# Shaping a minibinder against dihydroneopterin aldolase

The starting design is a helical minibinder of 82 residues, set against a helix and nearby loops of dihydroneopterin aldolase from Campylobacterales. Both the structures and the effects of each substitution are inferred from computation rather than measured.

Starting design: SPLREIERLVRELRRLARRSPHRERINRYALYVQLMGRKFPDDPAQLARVIREARRVVDVLERGEPSEEELEEVIDADDEDN

Target: MKIHINDLNFKCIIGILDFERIKKQKVVIDLSFEYEFSKDKFINYAEVSKLLKTTMKKEKFLLLEDAILHIENLLNSTYNISNLYIKISKPNILTNCIVSLSNK

Predicted starting complex, target first:
């Protein structure tokens, strides 16, 4: 089975630029991963979404790379999953484009 | 000019910070406004957004004594105009 969590958005501190350290900006996370359904295990995607949001707000990551690597480790260690895809976007940092980074 | 308005708003924010229990936060926000003017001097859409935001913050500070929570809400408010 594959879970997709798309367009998860909220405001947090992220980035290395001086003004990024002062004021929250909108981020958008797109996430997918695989899990084995055949057992008495389920993954609560509302809980996953909350964990991502809480982590991003707490850690105040400098680089998008840092955020992606941290979240990969967090989700892989918290849940029995595989083939994790994560993309983090800063839709408002530039006026005429969306800046994004993904693990794949 | 948008950059002159940015400078005016920074001065106003720093003046209002002197009399506020939120002096540190207001001064950090004034720094944000200043840095946006320096980073995007040729981006009128970005400067216009920052100017509208800073004007709202100045208005709230002039009209009352917001709580820390109310101040953060004004600073973080989405720009629904224009």
């Amino acid at each position: 089975m594959k879970i997709h969590i798309n367009d998860l958005n909220f405001k947090c501190i992220i980035g290395i630029l001086d003004f990024e350290r002062i004021k929250k900006q909108k981020v958008v996370i797109d996430l997918s991963f695989e899990y084995e359904f055949s057992k008495d295990k389920f993954i609560n995607y509302a809980e996953v979404s909350k964990l991502l949001k809480t982590t991003m707000k707490k850690e105040k990551f400098l680089l998008l790379e840092d955020a992606i690597l941290h979240i990969e480790n967090l989700l892989n260690s918290t849940y029995n999953i595989s083939n994790l895809y994560i993309k983090i976007s800063k839709p408002n940092i530039l006026t005429n484009c969306i800046v994004s980074l993904s693990n794949k | 000019s948008p950059l002159r308005e940015i400078e005016r708003l920074v001065r106003e924010l720093r003046r209002l910070a002197r009399r506020s229990p939120h002096r540190e936060r207001i001064n950090r926000y004034a720094l944000y406004v200043q840095l946006m003017g320096r980073k995007f001097p040729d981006d009128p859409a970005q400067l216009a957004r920052v100017i509208r935001e800073a004007r709202r913050v100045v208005d709230v500070l002039e009209r009352g004594e917001p709580s820390e929570e109310e101040l953060e809400e004004v600073i973080d408010a989405d720009d629904e105009d224009n």

On the binder's second helix, Tyr32, Leu35, Met36 and Lys39 gather around target Phe19, joined by binder Phe40, while binder Leu31 rests on target Ile22. Binder Asp43 hydrogen-bonds to target Thr95. The binder's Glu53, Asp76 and Asp78 form salt bridges with target Lys23, Lys24 and Lys11, respectively.

Every substitution is in the binder, and each candidate is made from, and compared with, the best design so far.

## Around target Lys23 and Thr95

Does p.Glu53His hurt binding to the target?

Result: No, it is predicted to be essentially neutral, and it is not kept. On the third helix, Glu53's salt bridge with target Lys23 gives way to a glancing histidine contact. Binder Arg49 also ceases to sit near that lysine, so reduced repulsion may offset the loss.

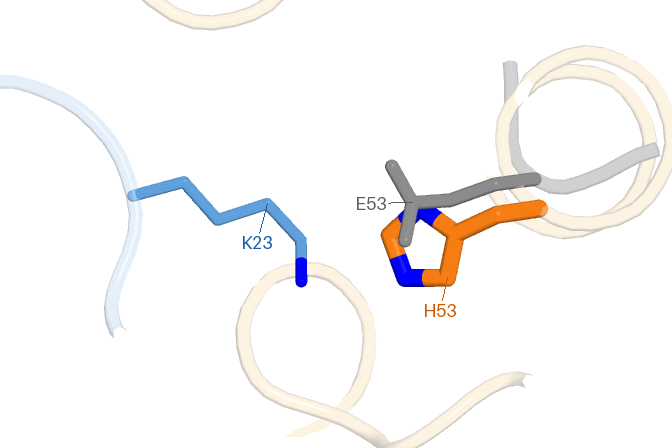
Close-up of p.Glu53His with target Lys23, showing the old side chain in gray, the new in orange and the target in blue. Throughout, dashed lines are the polar contacts of just the one model drawn; some don't hold up in repeat predictions, and the text doesn't count them.

Does combining p.Tyr32Ser and p.Asp78Pro enhance binding?

Result: No, predicted binding falls sharply, and the pair is dropped. Serine probably cannot fill Tyr32's place against target Phe19, Ile22 and Lys23, and proline lacks the charge that pairs Asp78 with target Lys11. The candidate cannot be placed reliably on the target, and either substitution could be responsible.

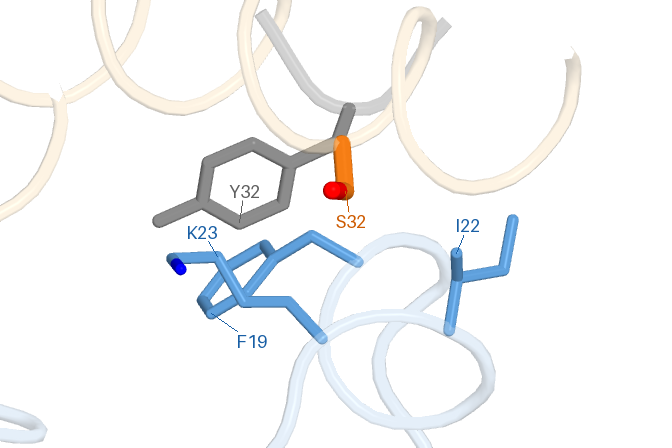
The p.Tyr32Ser site with target Phe19, Ile22 and Lys23.

Does p.Asp43Asn undermine what the best design so far does well?

Result: Yes, it weakens predicted binding, so Asp43 stays. Either side chain hydrogen-bonds to target Thr95 from this binder loop, and binder Gln46 even gains contact with that threonine. The contacts do not explain the decline, though a charged acceptor may make the stronger hydrogen bond.

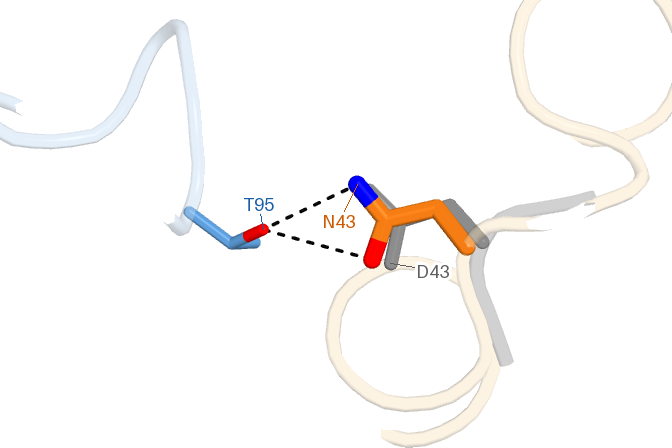
The p.Asp43Asn site with target Thr95.

Suppose p.Arg25Leu is swapped in. Is that an upgrade?

Result: No, the prediction is more of a wash, and Arg25 stays. This second-helix arginine only grazes target Ile22, and leucine finds no lasting contact, suggesting that the position contributes little.

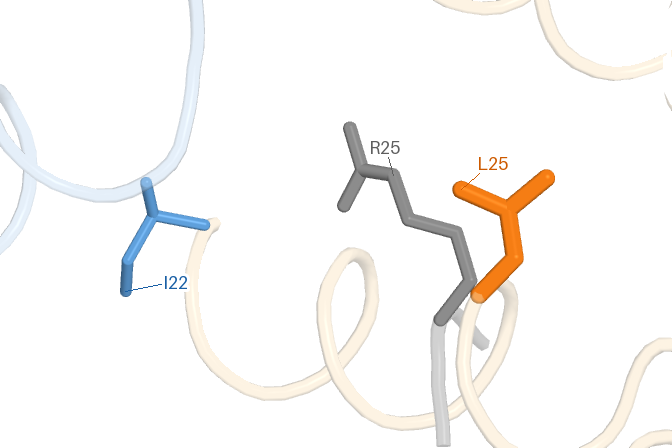
The p.Arg25Leu site with target Ile22.

Does p.Ile75Glu hurt binding?

Result: Yes, modelled binding suffers badly, and the substitution is discarded. Ile75, on the fourth helix, lies against target Lys23. Glutamate might seem a natural partner for lysine, yet no dependable bound arrangement emerges. Much of a lysine side chain is hydrocarbon, and this spot may need nonpolar packing against it.

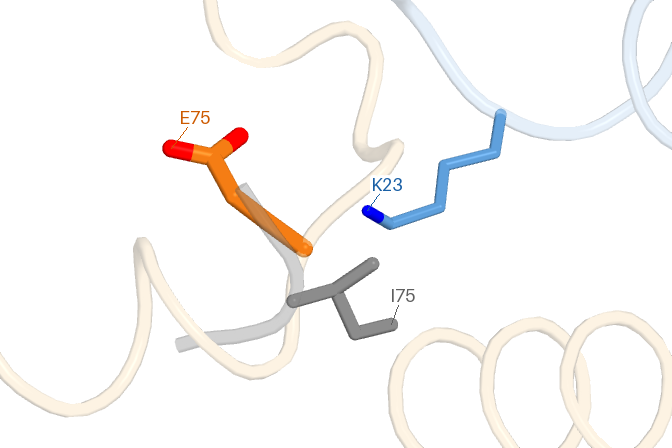
The p.Ile75Glu site with target Lys23.

## The target's Phe19 helix and the binder's ends

Does p.Leu35Tyr enhance binding?

Result: No, it greatly reduces predicted binding and is not kept. Leu35 fits against target Asp18 and Phe19, whereas the tyrosine candidate's placement is uncertain. A long, rigid ring may be too bulky where the two helices meet.

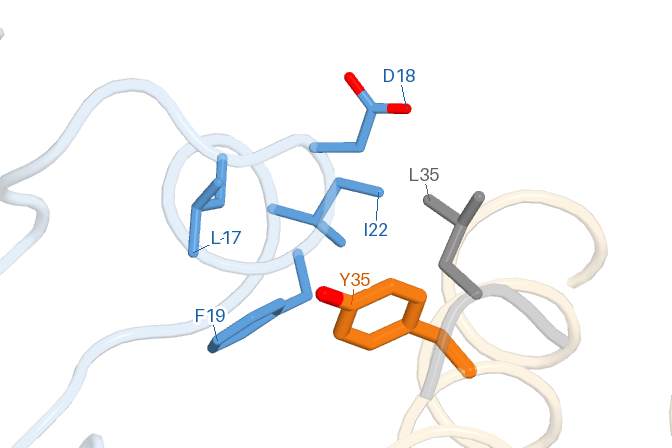
The p.Leu35Tyr site with target Leu17, Asp18, Phe19 and Ile22.

Does p.Leu35Trp undermine the best design so far?

Result: Yes, severely, according to the prediction, so Leu35 remains. Replacing it beside target Asp18 and Phe19 again leaves no trustworthy placement. Both large aromatics fare poorly, which supports the inference that space here is limited.

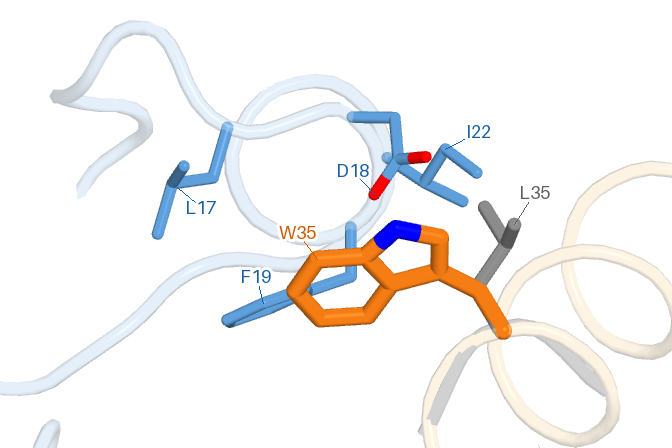
The p.Leu35Trp variant laid onto the earlier design's pose, with target Leu17, Asp18, Phe19 and Ile22.

Would swapping in p.Ser1Gly be an upgrade?

Result: No, computed binding is about the same, and Ser1 stays. Neither serine nor glycine at the binder's amino terminus holds a contact with the target.

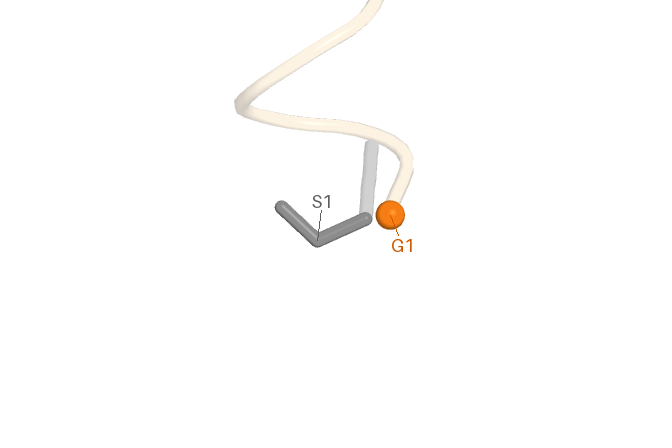
The p.Ser1Gly site, with no target residue near enough to draw.

Does p.Tyr32Trp hurt binding?

Result: No, it is essentially neutral in the prediction, and Tyr32 stays. Tryptophan covers the same target residues, Phe19, Ile22 and Lys23, amid mixed gains and losses elsewhere. Position 32 appears to accept a larger ring without profiting from it.

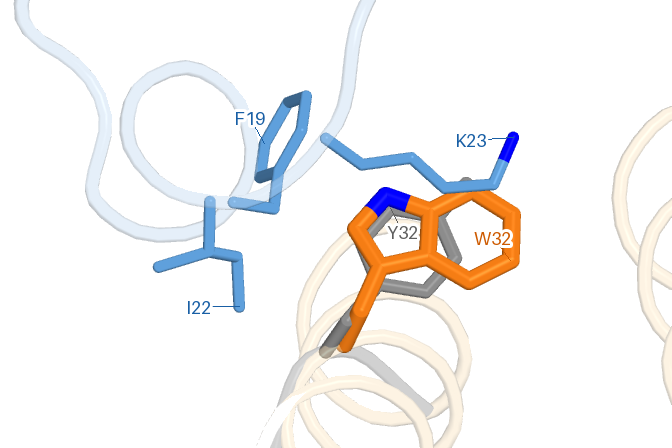
The p.Tyr32Trp site with target Phe19, Ile22 and Lys23.

Does p.Asp78His enhance binding?

Result: No, it reduces predicted binding and is dropped. Asp78, in the binder's tail, pairs with Lys11 on a target strand. Histidine has no negative charge to offer, which plausibly explains the decline, although the candidate's placement is too uncertain to reveal its contacts.

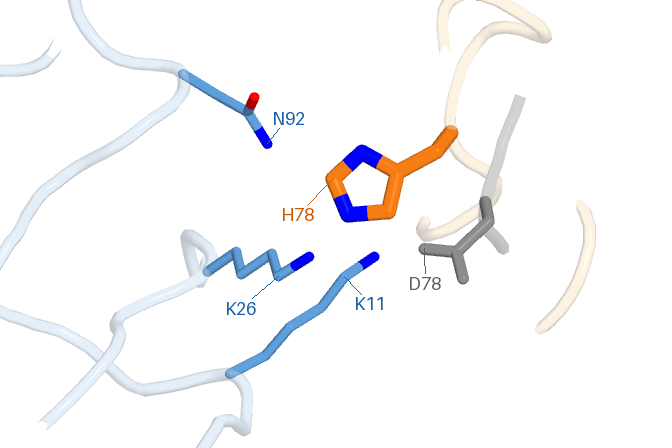
The p.Asp78His site with target Lys11, Lys26 and Asn92.

## From target Phe19 to the Asn92–Thr95 loop

Does p.Met36Lys undermine what the best design so far does well?

Result: No, it improves predicted binding and is carried forward. Lysine lies against target Phe19 as methionine does, presumably through its hydrocarbon stem. Binder Arg49 leaves the like-charged target Lys23 and hydrogen-bonds to the backbone of target Asn92. Binder Lys39 and Gln46 gain contacts with target Leu17 and Thr95, respectively, while binder Glu53 loses its salt bridge. The benefit may come from this wider rearrangement.

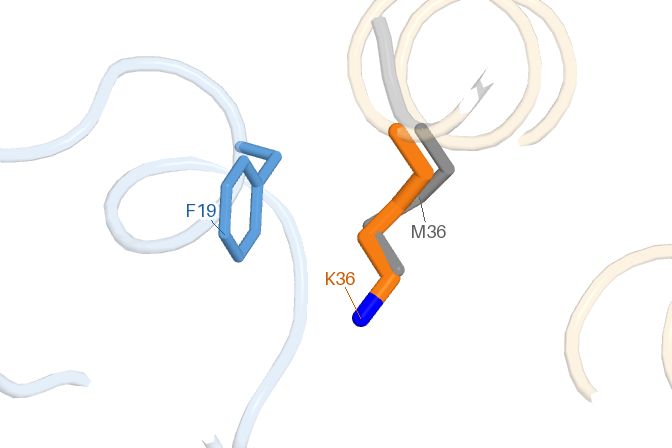
The p.Met36Lys site with target Phe19.

Suppose p.Asp43His and p.Arg49His go in together. Is that an upgrade?

Result: No, it is a predicted downgrade, and neither is kept. Asp43 only brushes target Thr95 at this stage, and His43 has no stable contact. His49 rests on target Thr95 in place of arginine's hydrogen bond to Asn92, and binder Gln46 loses its bond to the backbone of target Ile93. New packing on target Leu94 apparently fails to compensate, but the two substitutions' effects cannot be separated.

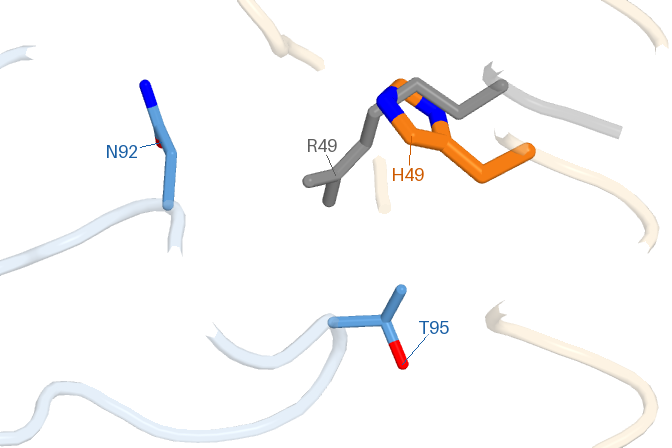
The p.Arg49His site with target Asn92 and Thr95.

Does pairing p.Lys39Tyr with p.Val74Ala hurt binding?

Result: No, the pair is predicted to help, and both join Lys36 in the best design so far. Tyr39 keeps lysine's contacts with target Leu17 and Phe19, and its ring may suit these nonpolar partners better. Position 74, on the fourth helix, makes no lasting target contact before or after. An indirect effect is still possible, so neither substitution takes sole credit.

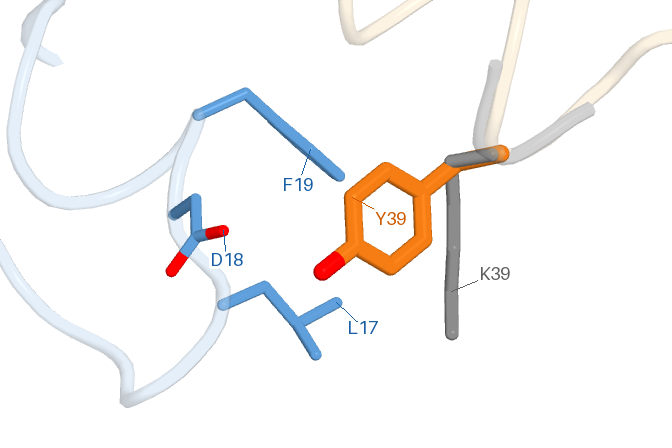
The p.Lys39Tyr site with target Leu17, Asp18 and Phe19.

Does p.Arg28Leu enhance binding?

Result: No, modelled binding is about unchanged, and Arg28 stays. From the second helix, arginine skims target Arg21 and Ile22. Leucine settles against Ile22, and binder Arg25 gains a hydrogen bond to that residue's backbone, but these added contacts bring no clear advantage.

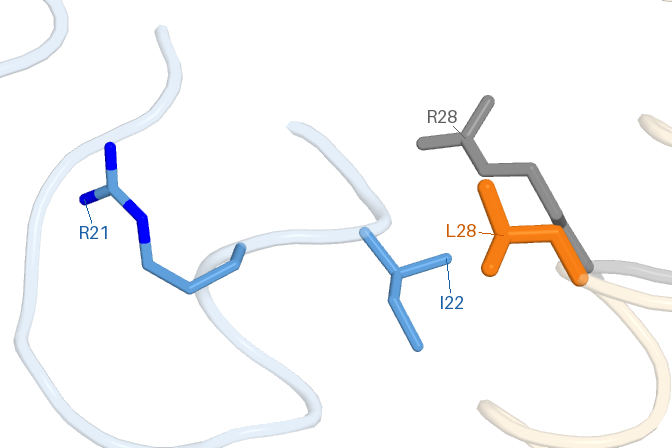
The p.Arg28Leu site with target Arg21 and Ile22.

Does p.Gln46Met undermine the best design so far?

Result: No, it builds on it, with better predicted binding, and is carried forward. On the third helix, glutamine's hydrogen bond to the backbone of target Ile93 is exchanged for methionine's packing against target Leu94 and Thr95. Covering this loop with a flexible, nonpolar side chain seems worth more than the polar bond.

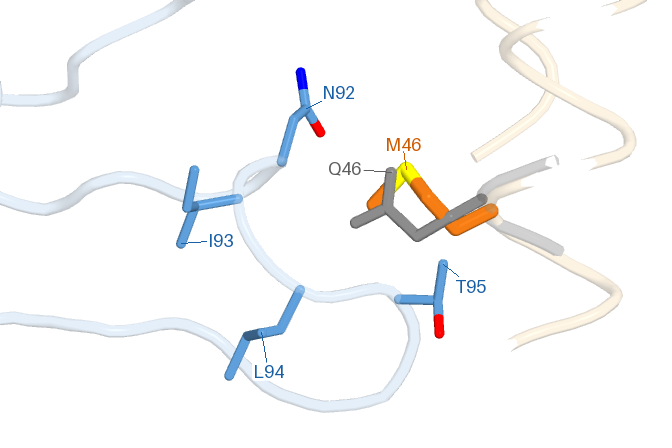
The p.Gln46Met site with target Asn92, Ile93, Leu94 and Thr95.

Would p.Lys36Met together with p.Met46Asn be an upgrade?

Result: No, it is a large predicted downgrade, so Lys36 and Met46 stay. The short, polar Asn46 loses target Leu94 and scarcely reaches Thr95. Met36 still meets target Phe19, but binder Arg49 leaves target Asn92 and is again near Lys23, while binder Glu53 regains its salt bridge. This reverses much of the rearrangement seen with p.Met36Lys alone, so both substitutions may contribute.

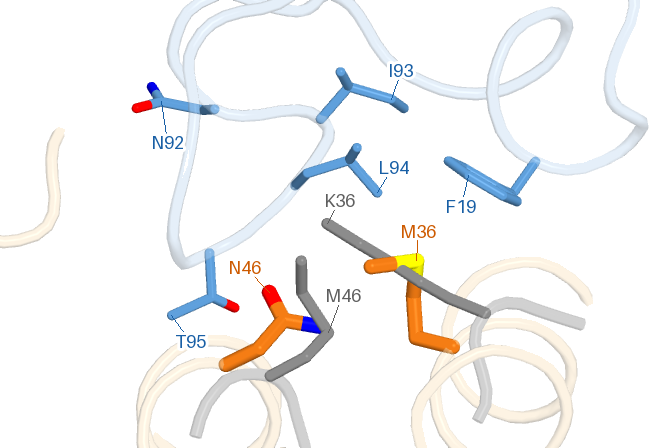
The p.Met46Asn and p.Lys36Met sites with target Phe19 and Asn92 through Thr95.

## The binder's first helix

Does p.Glu12Ala hurt binding?

Result: No, it is predicted to be essentially neutral, and Glu12 stays. Neither side chain engages the target consistently, which probably explains why removing this charge matters so little.

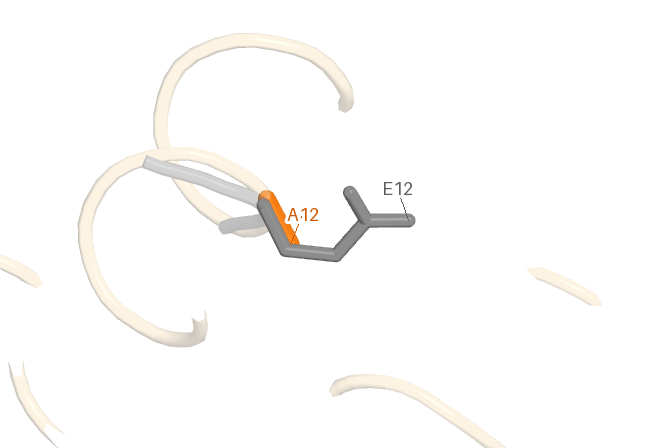
The p.Glu12Ala site, with no target residue near enough to draw.

## The interface as a whole

The best design overall carries p.Met36Lys, p.Lys39Tyr, p.Gln46Met and p.Val74Ala. It is predicted to bind far better than the starting design, and its interface is modelled with confidence.

Final design: SPLREIERLVRELRRLARRSPHRERINRYALYVQLKGRYFPDDPAMLARVIREARRVVDVLERGEPSEEELEEAIDADDEDN

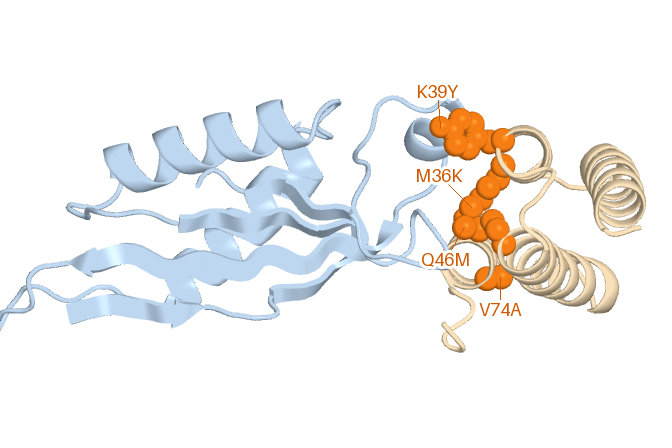
The final complex, with the target in pale blue, the binder in pale orange and the side chains that differ from the start as orange spheres.

What does this target want from a binder?

The predictions favor a close-fitting, largely nonpolar surface over target Leu17, Phe19 and Ile22. The binder supplies it with Leu31, an aromatic ring at 32, leucine at 35 and Phe40. Lysine is preferred to methionine at 36, and tyrosine fits at 39, though it is tested only alongside Ala74.

At the target's Asn92–Thr95 loop, they favor nonpolar methionine at binder position 46, flanked by hydrogen bonds from Asp43 and Arg49. Near the target's lysines, the favored design keeps nonpolar Ile75 against Lys23 and acidic side chains at 76 and 78, which pair with Lys24 and with Lys11 and Lys23, respectively. The roles of binder Leu31, Phe40 and Asp76 rest on modelled contacts alone.

The predictions argue against large aromatics at binder position 35, glutamate at 75, asparagine at 43 and histidine at 78. Serine at 32, histidines at 43 and 49, asparagine at 46 and proline at 78 are suspect only as members of pairs. The substitutions tried at 1, 12, 25, 28 and 53 make little computed difference.